# Editing a minibinder against a Bacteroidales sigma-70 factor

The binder covered a mostly helical surface in the C-terminal half of its target, an RNA polymerase sigma-70 factor from Bacteroidales. Aromatic and aliphatic side chains lined much of this surface, with charged and polar residues alongside them. All structures and binding changes described here came from computation, and none was measured in the lab.

Target sequence: MESWNFSKLYTEYYKRAFLFAKSYVRDEMAAEDIASDALIRLWDTLKQETVEHPLALLTFILRNQSLNYLKHEAIHQEAMEHISQKRIRDIHYRISSLEACNPEEIFSTEITEILRRTLASLPEQTRRIFIMSRYKQMSIKEISEQLHLAPKSVEYHITKSLKALRVALKDYLPIFYLLFYTHLHSH

Starting binder: MSELLTELLELDASVVRSSSGGSSESKFLATPMLFLILGASELEEDAQEEVYEKYKDDIEEAMNGNADEIFRLIDRVLKVVEKALEEQRRR

This is the structural model for those sequences.
């Protein structure tokens, strides 16, 4: 029965594994290879052992594979004649983040970009109200008074913004929980 | 809008106010808080009410808490929300 479930394992976890790897290595082909290899290693382990937390094990494998890729990339970049010090510094920053389990430094850059694009796609009033609520620290009452809108209208715009962000970030929520859980339990 | 989301948005505002001093602790809370709000907003109303009734006192206490206390609250509630979302998706 366990061997019949590899297709299910792949379907459930591949996208999460790919996004994890891509957030660090930034190379889509490398991220695909890392995600595929990590799932195979997870499956091989599941066939031989009882694993209480398969997703935590997958995250551990992904972290190690991403670290190996970045360390090899750093060596390669340092050996090149026309080295970019900015590129080398960026690679070492990503290595440090993975070693320290600091997903907020790397992941927050990607999340910030998704936020910016998603907010830019919203109607201006919806975007304005969300910015006032989230980034200007205004209560629904304060926004309602400043914009001369009913409080329910303000709530509508906040809810609409949250729905759009939920769609844009849907693949990151489970992965962020894994990184958050790993960070909390390593310290 | 549910009471859970209303209270979580209030907690988010409280975190931002506490962090206006520019501490690294406030930076650590922004992303966890966002994902908690997004996850909670995906729950159906009865699940949101259930989570709120269980954690409403903890959320109110966290509004006066330090960064570590708020972080631990976020962790506890996020685990429950994630579990509830998985159950909701299985229907």
């Amino acid at each position: 029965m366990e061997s019949w479930n590899f297709s299910k394992l792949y379907t459930e976890y591949y996208k999460r594994a790919f996004l994890f790897a891509k957030s660090y290595v930034r190379d889509e082909m490398a991220a695909e290879d890392i995600a595929s290899d990590a799932l195979i290693r997870l499956w091989d382990t599941l066939k031989q052992e009882t694993v209480e937390h398969p997703l935590a094990l997958l995250t551990f494998i992904l972290r190690n594979q991403s670290l190996n890729y970045l360390k090899h990339e750093a060596i390669h970049q340092e050996a090149m004649e026309h080295i970019s010090q900015k590129r080398i510094r960026d690679i070492h920053y990503r290595i440090s983040s993975l070693e320290a389990c600091n997903p907020e430094e790397i992941f927050s850059t990607e999340i910030t970009e998704i936020l910016r694009r998603t907010l830019a796609s919203l109607p201006e009033q919806t975007r304005r109200i969300f910015i006032m609520s989230r980034y200007k620290q205004m209560s629904i009452k304060e926004i309602s008074e400043q914009l001369h809108l009913a409080p329910k209208s303000v709530e509508y715009h906040i809810t609409k913004s949250l729905k759009a962000l939920r769609v844009a970030l849907k693949d990151y929520l489970p992965i962020f929980y894994l990184l958050f859980y790993t960070h909390l339990h390593s310290h | 809008m549910s009471e859970l989301l209303t209270e979580l948005l209030e907690l988010d505002a409280s975190v931002v106010r506490s962090s206006s001093g520019g501490s690294s602790e406030s930076k650590f809370l922004a992303t966890p808080m966002l994902f908690l709000i997004l996850g909670a907003s995906e729950l159906e109303e009865d699940a949101q009410e259930e989570v709120y009734e269980k954690y409403k006192d903890d959320i109110e206490e966290a509004m006066n808490g330090n960064a570590d206390e708020i972080f631990r609250l976020i962790d506890r509630v996020l685990k429950v929300v994630e579990k509830a979302l998985e159950e909701q998706r299985r229907r």

The binder had 91 residues, so every residue numbered above 100 below belongs to the target. In the starting model, binder helix 1 lay against R134 and Q137, helix 2 ran across a nonpolar patch including I111, L162, L173 and F176, and helix 4 met Y177, F180 and L184. Each design was compared with the parent sequence, meaning the best one up to that point.

## Design 1: M1R and F71V

The main finding for M1R with F71V was that the pair weakened the predicted interaction. Binder M1, in the N-terminal loop, had rested on target E155 and made a backbone hydrogen bond to it, while F71 in helix 4 had packed against F180 and L184. The variant could not be placed reliably. Valine may have been too short to replace the ring, but the edits were not tested apart. Neither was kept.

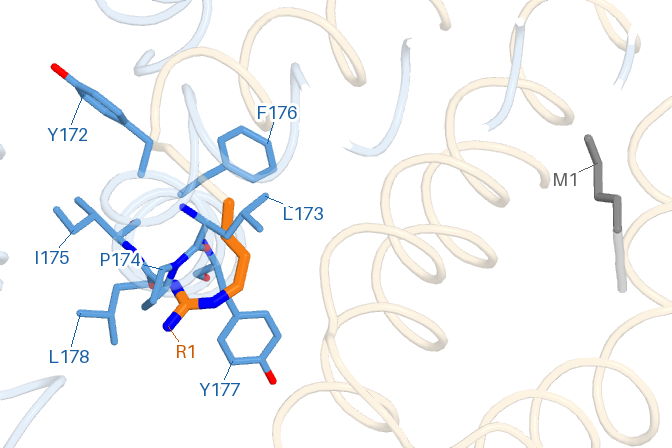
M1R, with the variant overlaid on the parent pose and target residues Y172 to L178 drawn; the old side chain is gray, the new one orange and the target blue. The close-ups each come from a single predicted structure, whose polar contacts are dashed; some don't hold up in repeat predictions, and the text doesn't count them.

## Design 2: S24P

The S24P variant's predicted affinity appeared much higher than that of the parent sequence. Neither serine nor proline at this helix 2 position touched the target consistently. Elsewhere, binder A13 reached Q137, V16 switched from Q137 to R134, and F28 met H183, while K79 left Y181. Proline restricts the backbone and may have steadied this end of the helix, an indirect effect that the contacts could not confirm. S24P was carried forward.

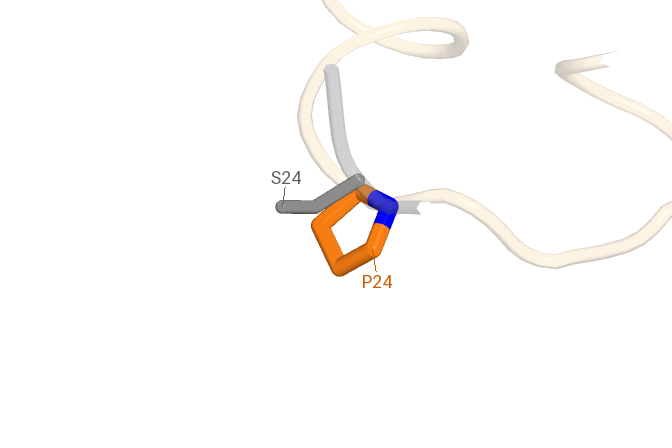
S24P, with no target residue near enough to be drawn.

## Design 3: G39Q and E82D

Modeling suggested that, with G39Q and E82D, the binder gained a great deal of affinity. In helix 2, G39 had made no lasting contact, whereas glutamine lay against target L173. In helix 4, the shorter aspartate kept the packing of E82 on Y177 and added a hydrogen bond to it. Binder T31 also gained a hydrogen bond to S108, and A13 reached R134. Either edit could have driven the gain, and both entered the parent sequence.

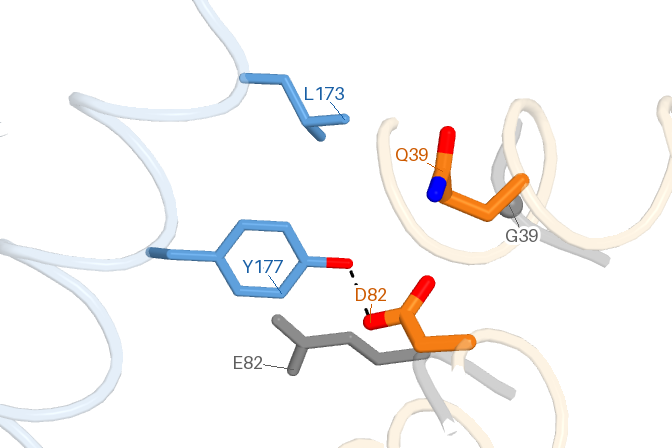
G39Q and E82D with target L173 and Y177.

## Design 4: R17K and I74A

Introducing R17K and I74A was predicted to weaken binding sharply. Lysine in helix 1 still touched target Q137 but lacked arginine's hydrogen bond, and alanine in helix 4 only grazed F180, against which isoleucine had packed. The binder shifted: D12, A13 and V16 lost their packing on R134, while F28 moved onto F130 and R134, and P24 onto Y135. Loosening two separate supports may have allowed the slide. Both edits were dropped.

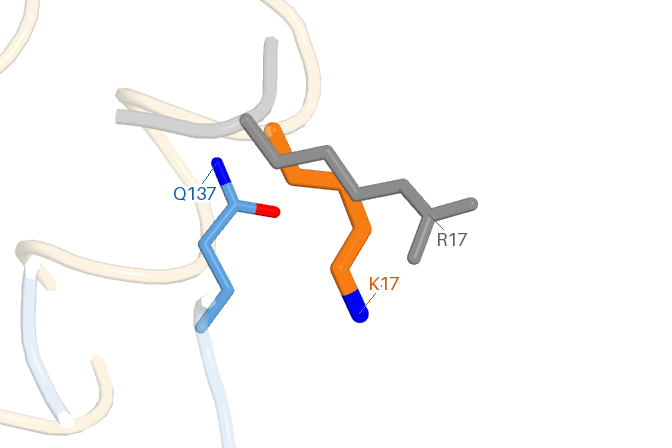
R17K near target Q137, with the old binder overlaid on the new pose.

## Design 5: L38Q and F71W

The modeled complex bearing L38Q and F71W was likely far looser than the parent complex. Binder L38, in helix 2, had nestled among target L162, L165, R166 and L169, and F71 had touched F180, H183 and L184. No dependable pose emerged. A polar amide among leucines was a plausible cause, although the bulkier tryptophan could also have interfered. The parent sequence stood.

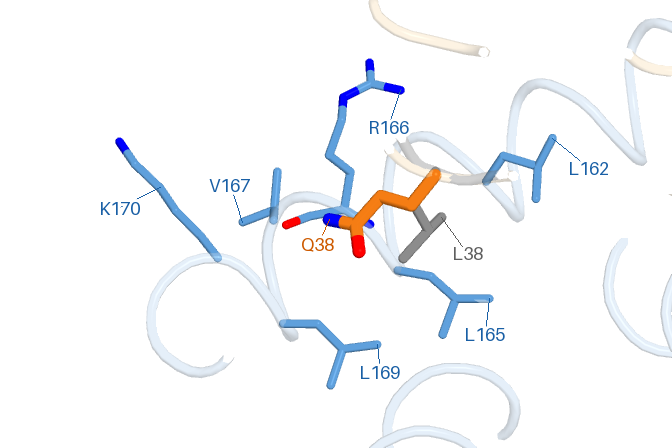
L38Q overlaid on the parent pose, with target residues including L162, L165, R166 and L169.

## Design 6: P32E and F35L

The point to note about P32E with F35L was a large loss of predicted binding. Both sat in helix 2, where P32 had lain on target F176 and F180, and F35 had filled a pocket formed by F107, I111, L169, Y172, L173 and F176. The variant's placement was uncertain. Glutamate would bring charge to an aromatic surface and leucine would fill less of the pocket, so either could have been responsible. Neither was retained.

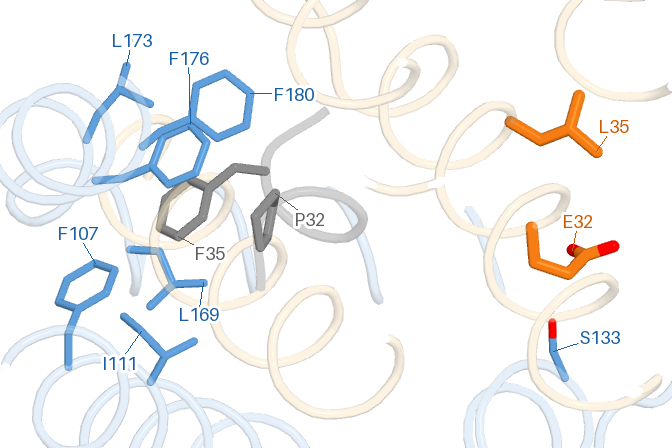
P32E and F35L overlaid on the parent pose, with target residues including F107, I111, L173, F176 and F180.

## Design 7: E42A and L78M

The variant with E42A and L78M seemed to have lower computed affinity than the parent sequence. Alanine in helix 2 still touched target R166, though without glutamate's complementary charge. Methionine in helix 4 kept leucine's contacts with F176 and Y177 but missed F180. The T31–S108 hydrogen bond disappeared, as did the packing of F35 on L169 and D75 on F180, suggesting a slightly poorer fit in several places. The pair was discarded.

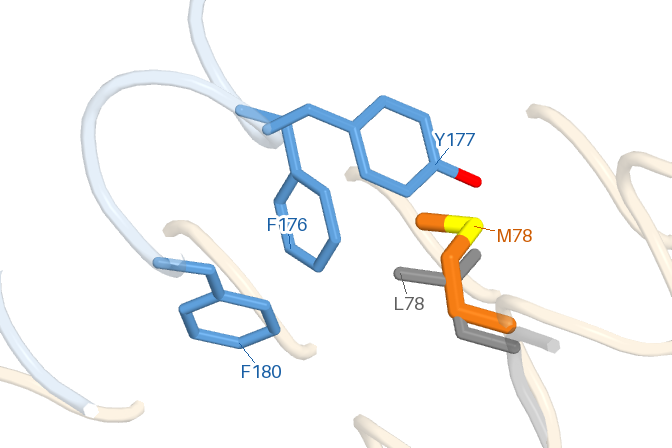
L78M with target F176, Y177 and F180.

## Design 8: F35V

Modeling indicated that, upon F35V, the binder lost much of its affinity. With valine replacing the ring that had spanned the pocket from target F107 and I111 to L173 and F176, no convincing complex formed. This lone edit showed the position's importance directly. Valine is nonpolar but small and less suited to a helix, so hydrophobicity alone was apparently insufficient. F35 stayed.

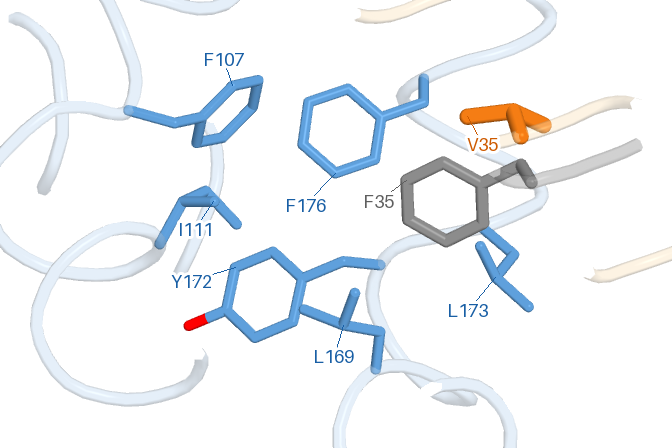
F35V with target F107, I111, L169, Y172, L173 and F176.

## Design 9: S14G, E25L and E42A

With S14G, E25L and E42A introduced, binding was expected to weaken greatly. Binder S14 in helix 1 had only brushed target Q137, E25 in helix 2 had no regular partner, and E42 had rested on R166. The variant had no well-defined pose, which these sparse contacts did not readily explain. Glycine might have destabilized helix 1, adding to any cost of removing the acid near R166. All three edits were set aside.

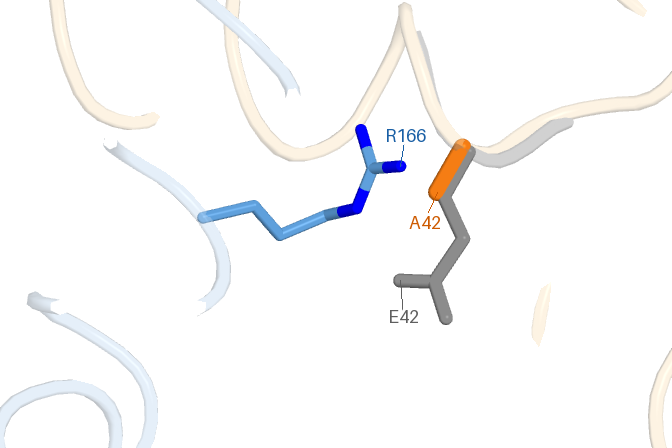
E42A beside target R166, with the variant overlaid on the parent pose.

## Design 10: F35D and L38Y

The complex carrying F35D and L38Y was predicted to be much looser than the parent complex. Binder F35 and L38, a turn apart on helix 2, had occupied adjoining nonpolar sites that shared target L169. The variant could not be docked with confidence. Burying aspartate in the F35 pocket would probably be costly, and tyrosine may have crowded L162 and L165. Neither edit was adopted.

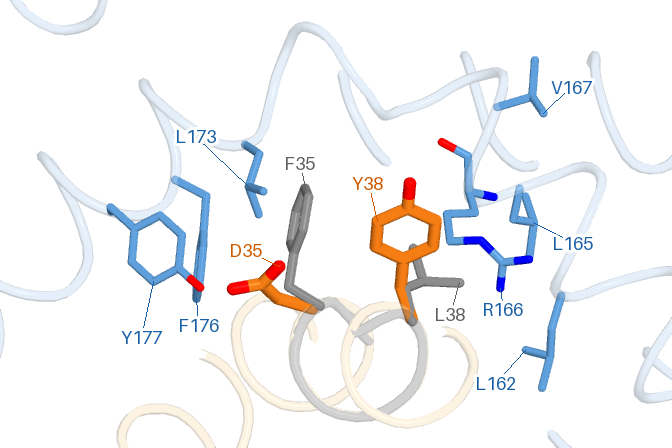
F35D and L38Y overlaid on the parent pose, with target residues including L162, L165, L173 and F176.

## Design 11: S20Q, D75G and D82R

What mattered about S20Q, D75G and D82R was that together they left the predicted interaction about the same. Loop residue S20 had no stable contact, and glutamine merely skimmed target Y135. In helix 4, glycine reduced the packing of D75 on F180 to a light touch on F180 and Y181, and arginine stayed against Y177 without aspartate's hydrogen bond. These positions seemed tolerant, though opposing effects could have canceled. The parent sequence was unchanged.

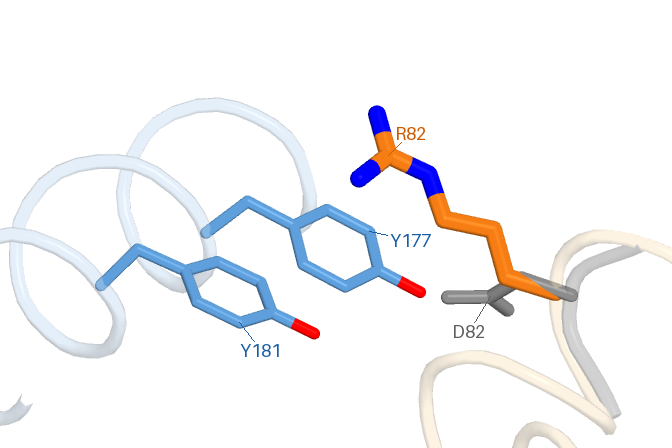
D82R with target Y177 and Y181.

## Design 12: D12Y and A13Q

The predicted affinity of the D12Y and A13Q variant appeared far below that of the parent sequence. In helix 1, D12 had formed a salt bridge with target R134, and A13 had fitted against R134 and Q137. No trustworthy pose remained. Tyrosine removed the charge pairing and glutamine added bulk at a close approach, either of which could have displaced the helix. Both were dropped.

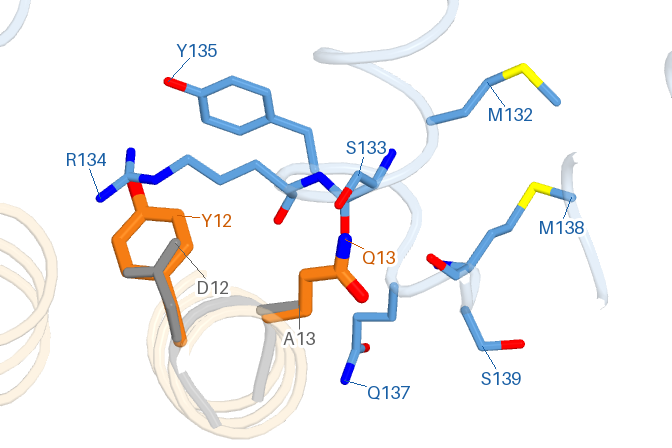
D12Y and A13Q overlaid on the parent pose, with target M132 to S139, including R134 and Q137.

## Design 13: D82R

Modeling suggested that, upon D82R alone, the binder retained about the same affinity. Arginine again lay against target Y177 without the hydrogen bond made by aspartate. That bond therefore seemed dispensable and the charge at this position unimportant, hinting that the bond was not the main source of the gain in design 3. D82 remained in the parent sequence.

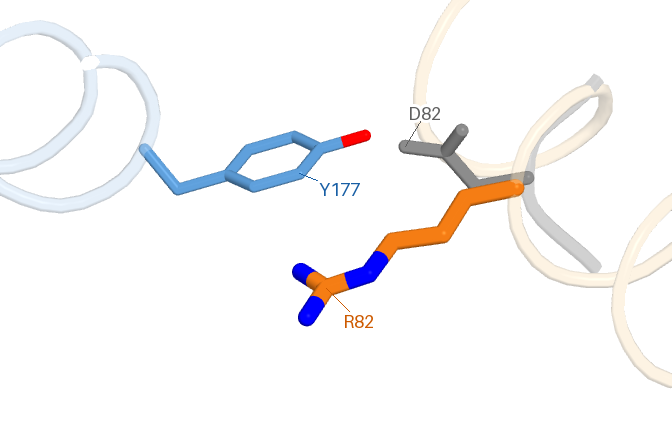
D82R beside target Y177.

## Design 14: D12F, V16A and D75G

Adding D12F, V16A and D75G was predicted to weaken binding severely. Binder D12 had paired with target R134, V16 in the same helix had touched R134 and Y135, and D75 had packed on F180. The variant's position on the target was unresolved. Since D75G had been tolerated in design 11, and design 12 had also put an aromatic at position 12, the missing salt bridge was the leading suspect, though unproven. None of the edits was kept.

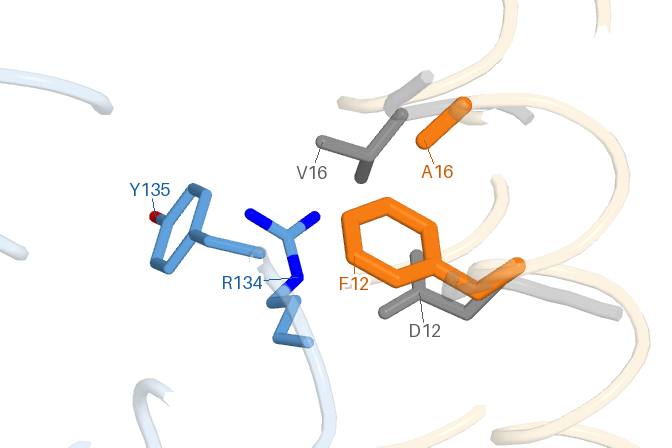
D12F and V16A overlaid on the parent pose, with target R134 and Y135.

## Design 15: L9M and L78I

The modeled complex bearing L9M and L78I was likely much looser than the parent complex. Methionine in helix 1 preserved leucine's contact with target I158, which binder M1 now also touched. Isoleucine in helix 4 held only Y177, losing F176 and F180, and both the T31–S108 hydrogen bond and the packing of D82 on Y177 vanished. Branching next to the backbone may have fitted the aromatic surface poorly, although L9M could have contributed. The pair was rejected.

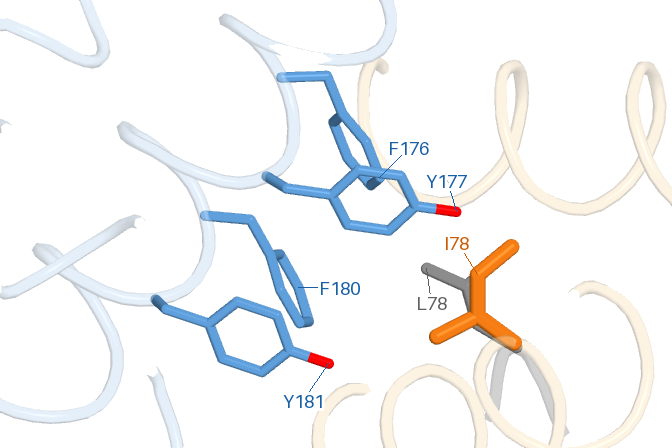
L78I with target F176, Y177, F180 and Y181.

## Design 16: A30K and E42Q

The key result for A30K with E42Q was a much weaker predicted interaction. In helix 2, the backbone of A30 had hydrogen-bonded to target R134, and E42 had lain against R166. The variant gave no reliable pose. Both edits made the binder more positive beside a target arginine, so less favorable electrostatics was a reasonable inference, as was crowding by lysine. The parent sequence stood.

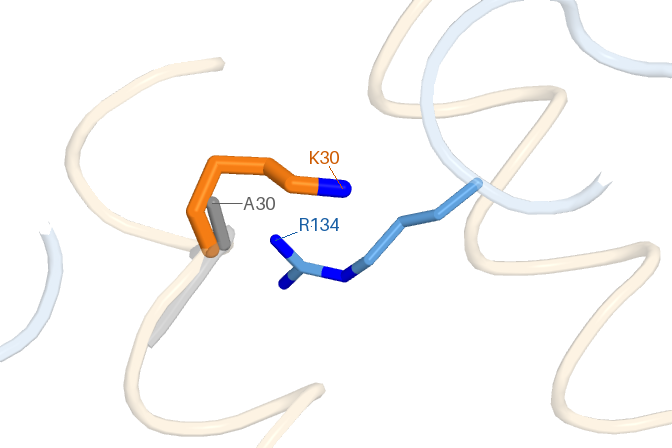
A30K near target R134, with the variant overlaid on the parent pose.

## Design 17: V16A, K27Q and P32S

The variant with V16A, K27Q and P32S seemed to have higher computed affinity than the parent sequence. Alanine kept target R134 but gave up valine's contact with Y135. In helix 2, glutamine lightly touched E105, S108 and T109, where lysine had no steady partner, and serine preserved proline's packing on F176 and F180. Binder P24 reached E105, F28 reached L179, and D75 hydrogen-bonded to Y181, while F71 left L184. Replacing proline may have let helix 2 settle, but no edit could be credited alone. All three were carried forward.

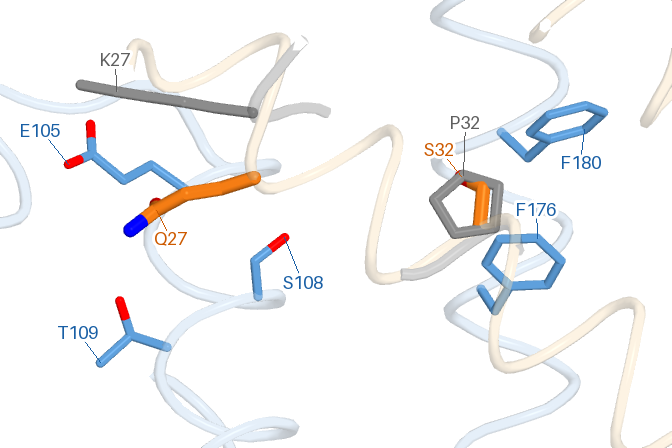
K27Q and P32S with target E105, S108, T109, F176 and F180.

## The resulting binder

Design 17 was the best overall, with a confidently modeled interface and far better predicted binding than the start. It carried V16A, S24P, K27Q, P32S, G39Q and E82D.

Final binder: MSELLTELLELDASVARSSSGGSPESQFLATSMLFLILQASELEEDAQEEVYEKYKDDIEEAMNGNADEIFRLIDRVLKVVDKALEEQRRR

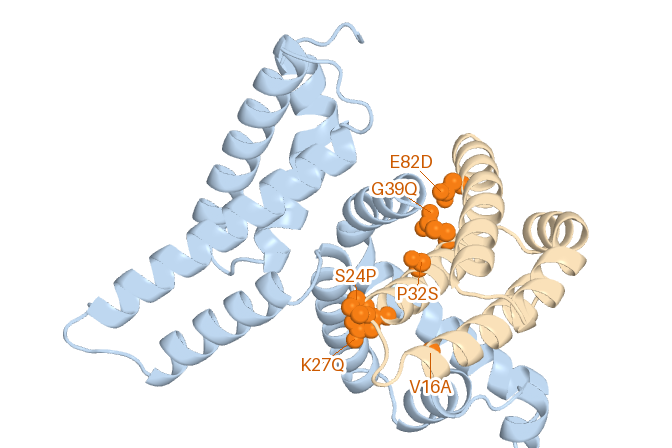
The final complex, with the target in pale blue, the binder in pale orange and side chains that differ from the start as orange spheres.

## What this target wants from a binder

The predictions favored a nonpolar center on helix 2, above all phenylalanine at binder position 35 in the pocket lined by target F107, I111, L169, Y172, L173 and F176. From combined edits, they also favored leucine at 38 against L162 and L165, and F71, I74 and L78 along the target's aromatic stretch of F176, Y177 and F180. Even conservative replacements at these sites appeared only in poorer designs.

Around that center, the models favored acids at binder positions 12 and 42, facing target R134 and R166, arginine at 17 for Q137, and small residues at 13 and 30. Proline at 24 was the one gain traced to a single edit, and glutamine at 39, against L173, accompanied another. Position 32 accepted proline or serine, 16 accepted valine or alanine, and 75 and 82 seemed forgiving.

The predictions argued against shrinking F35 and, less directly, against putting charged or polar groups into the sites held by F35 and L38, or crowding R134 with bulky or positive side chains.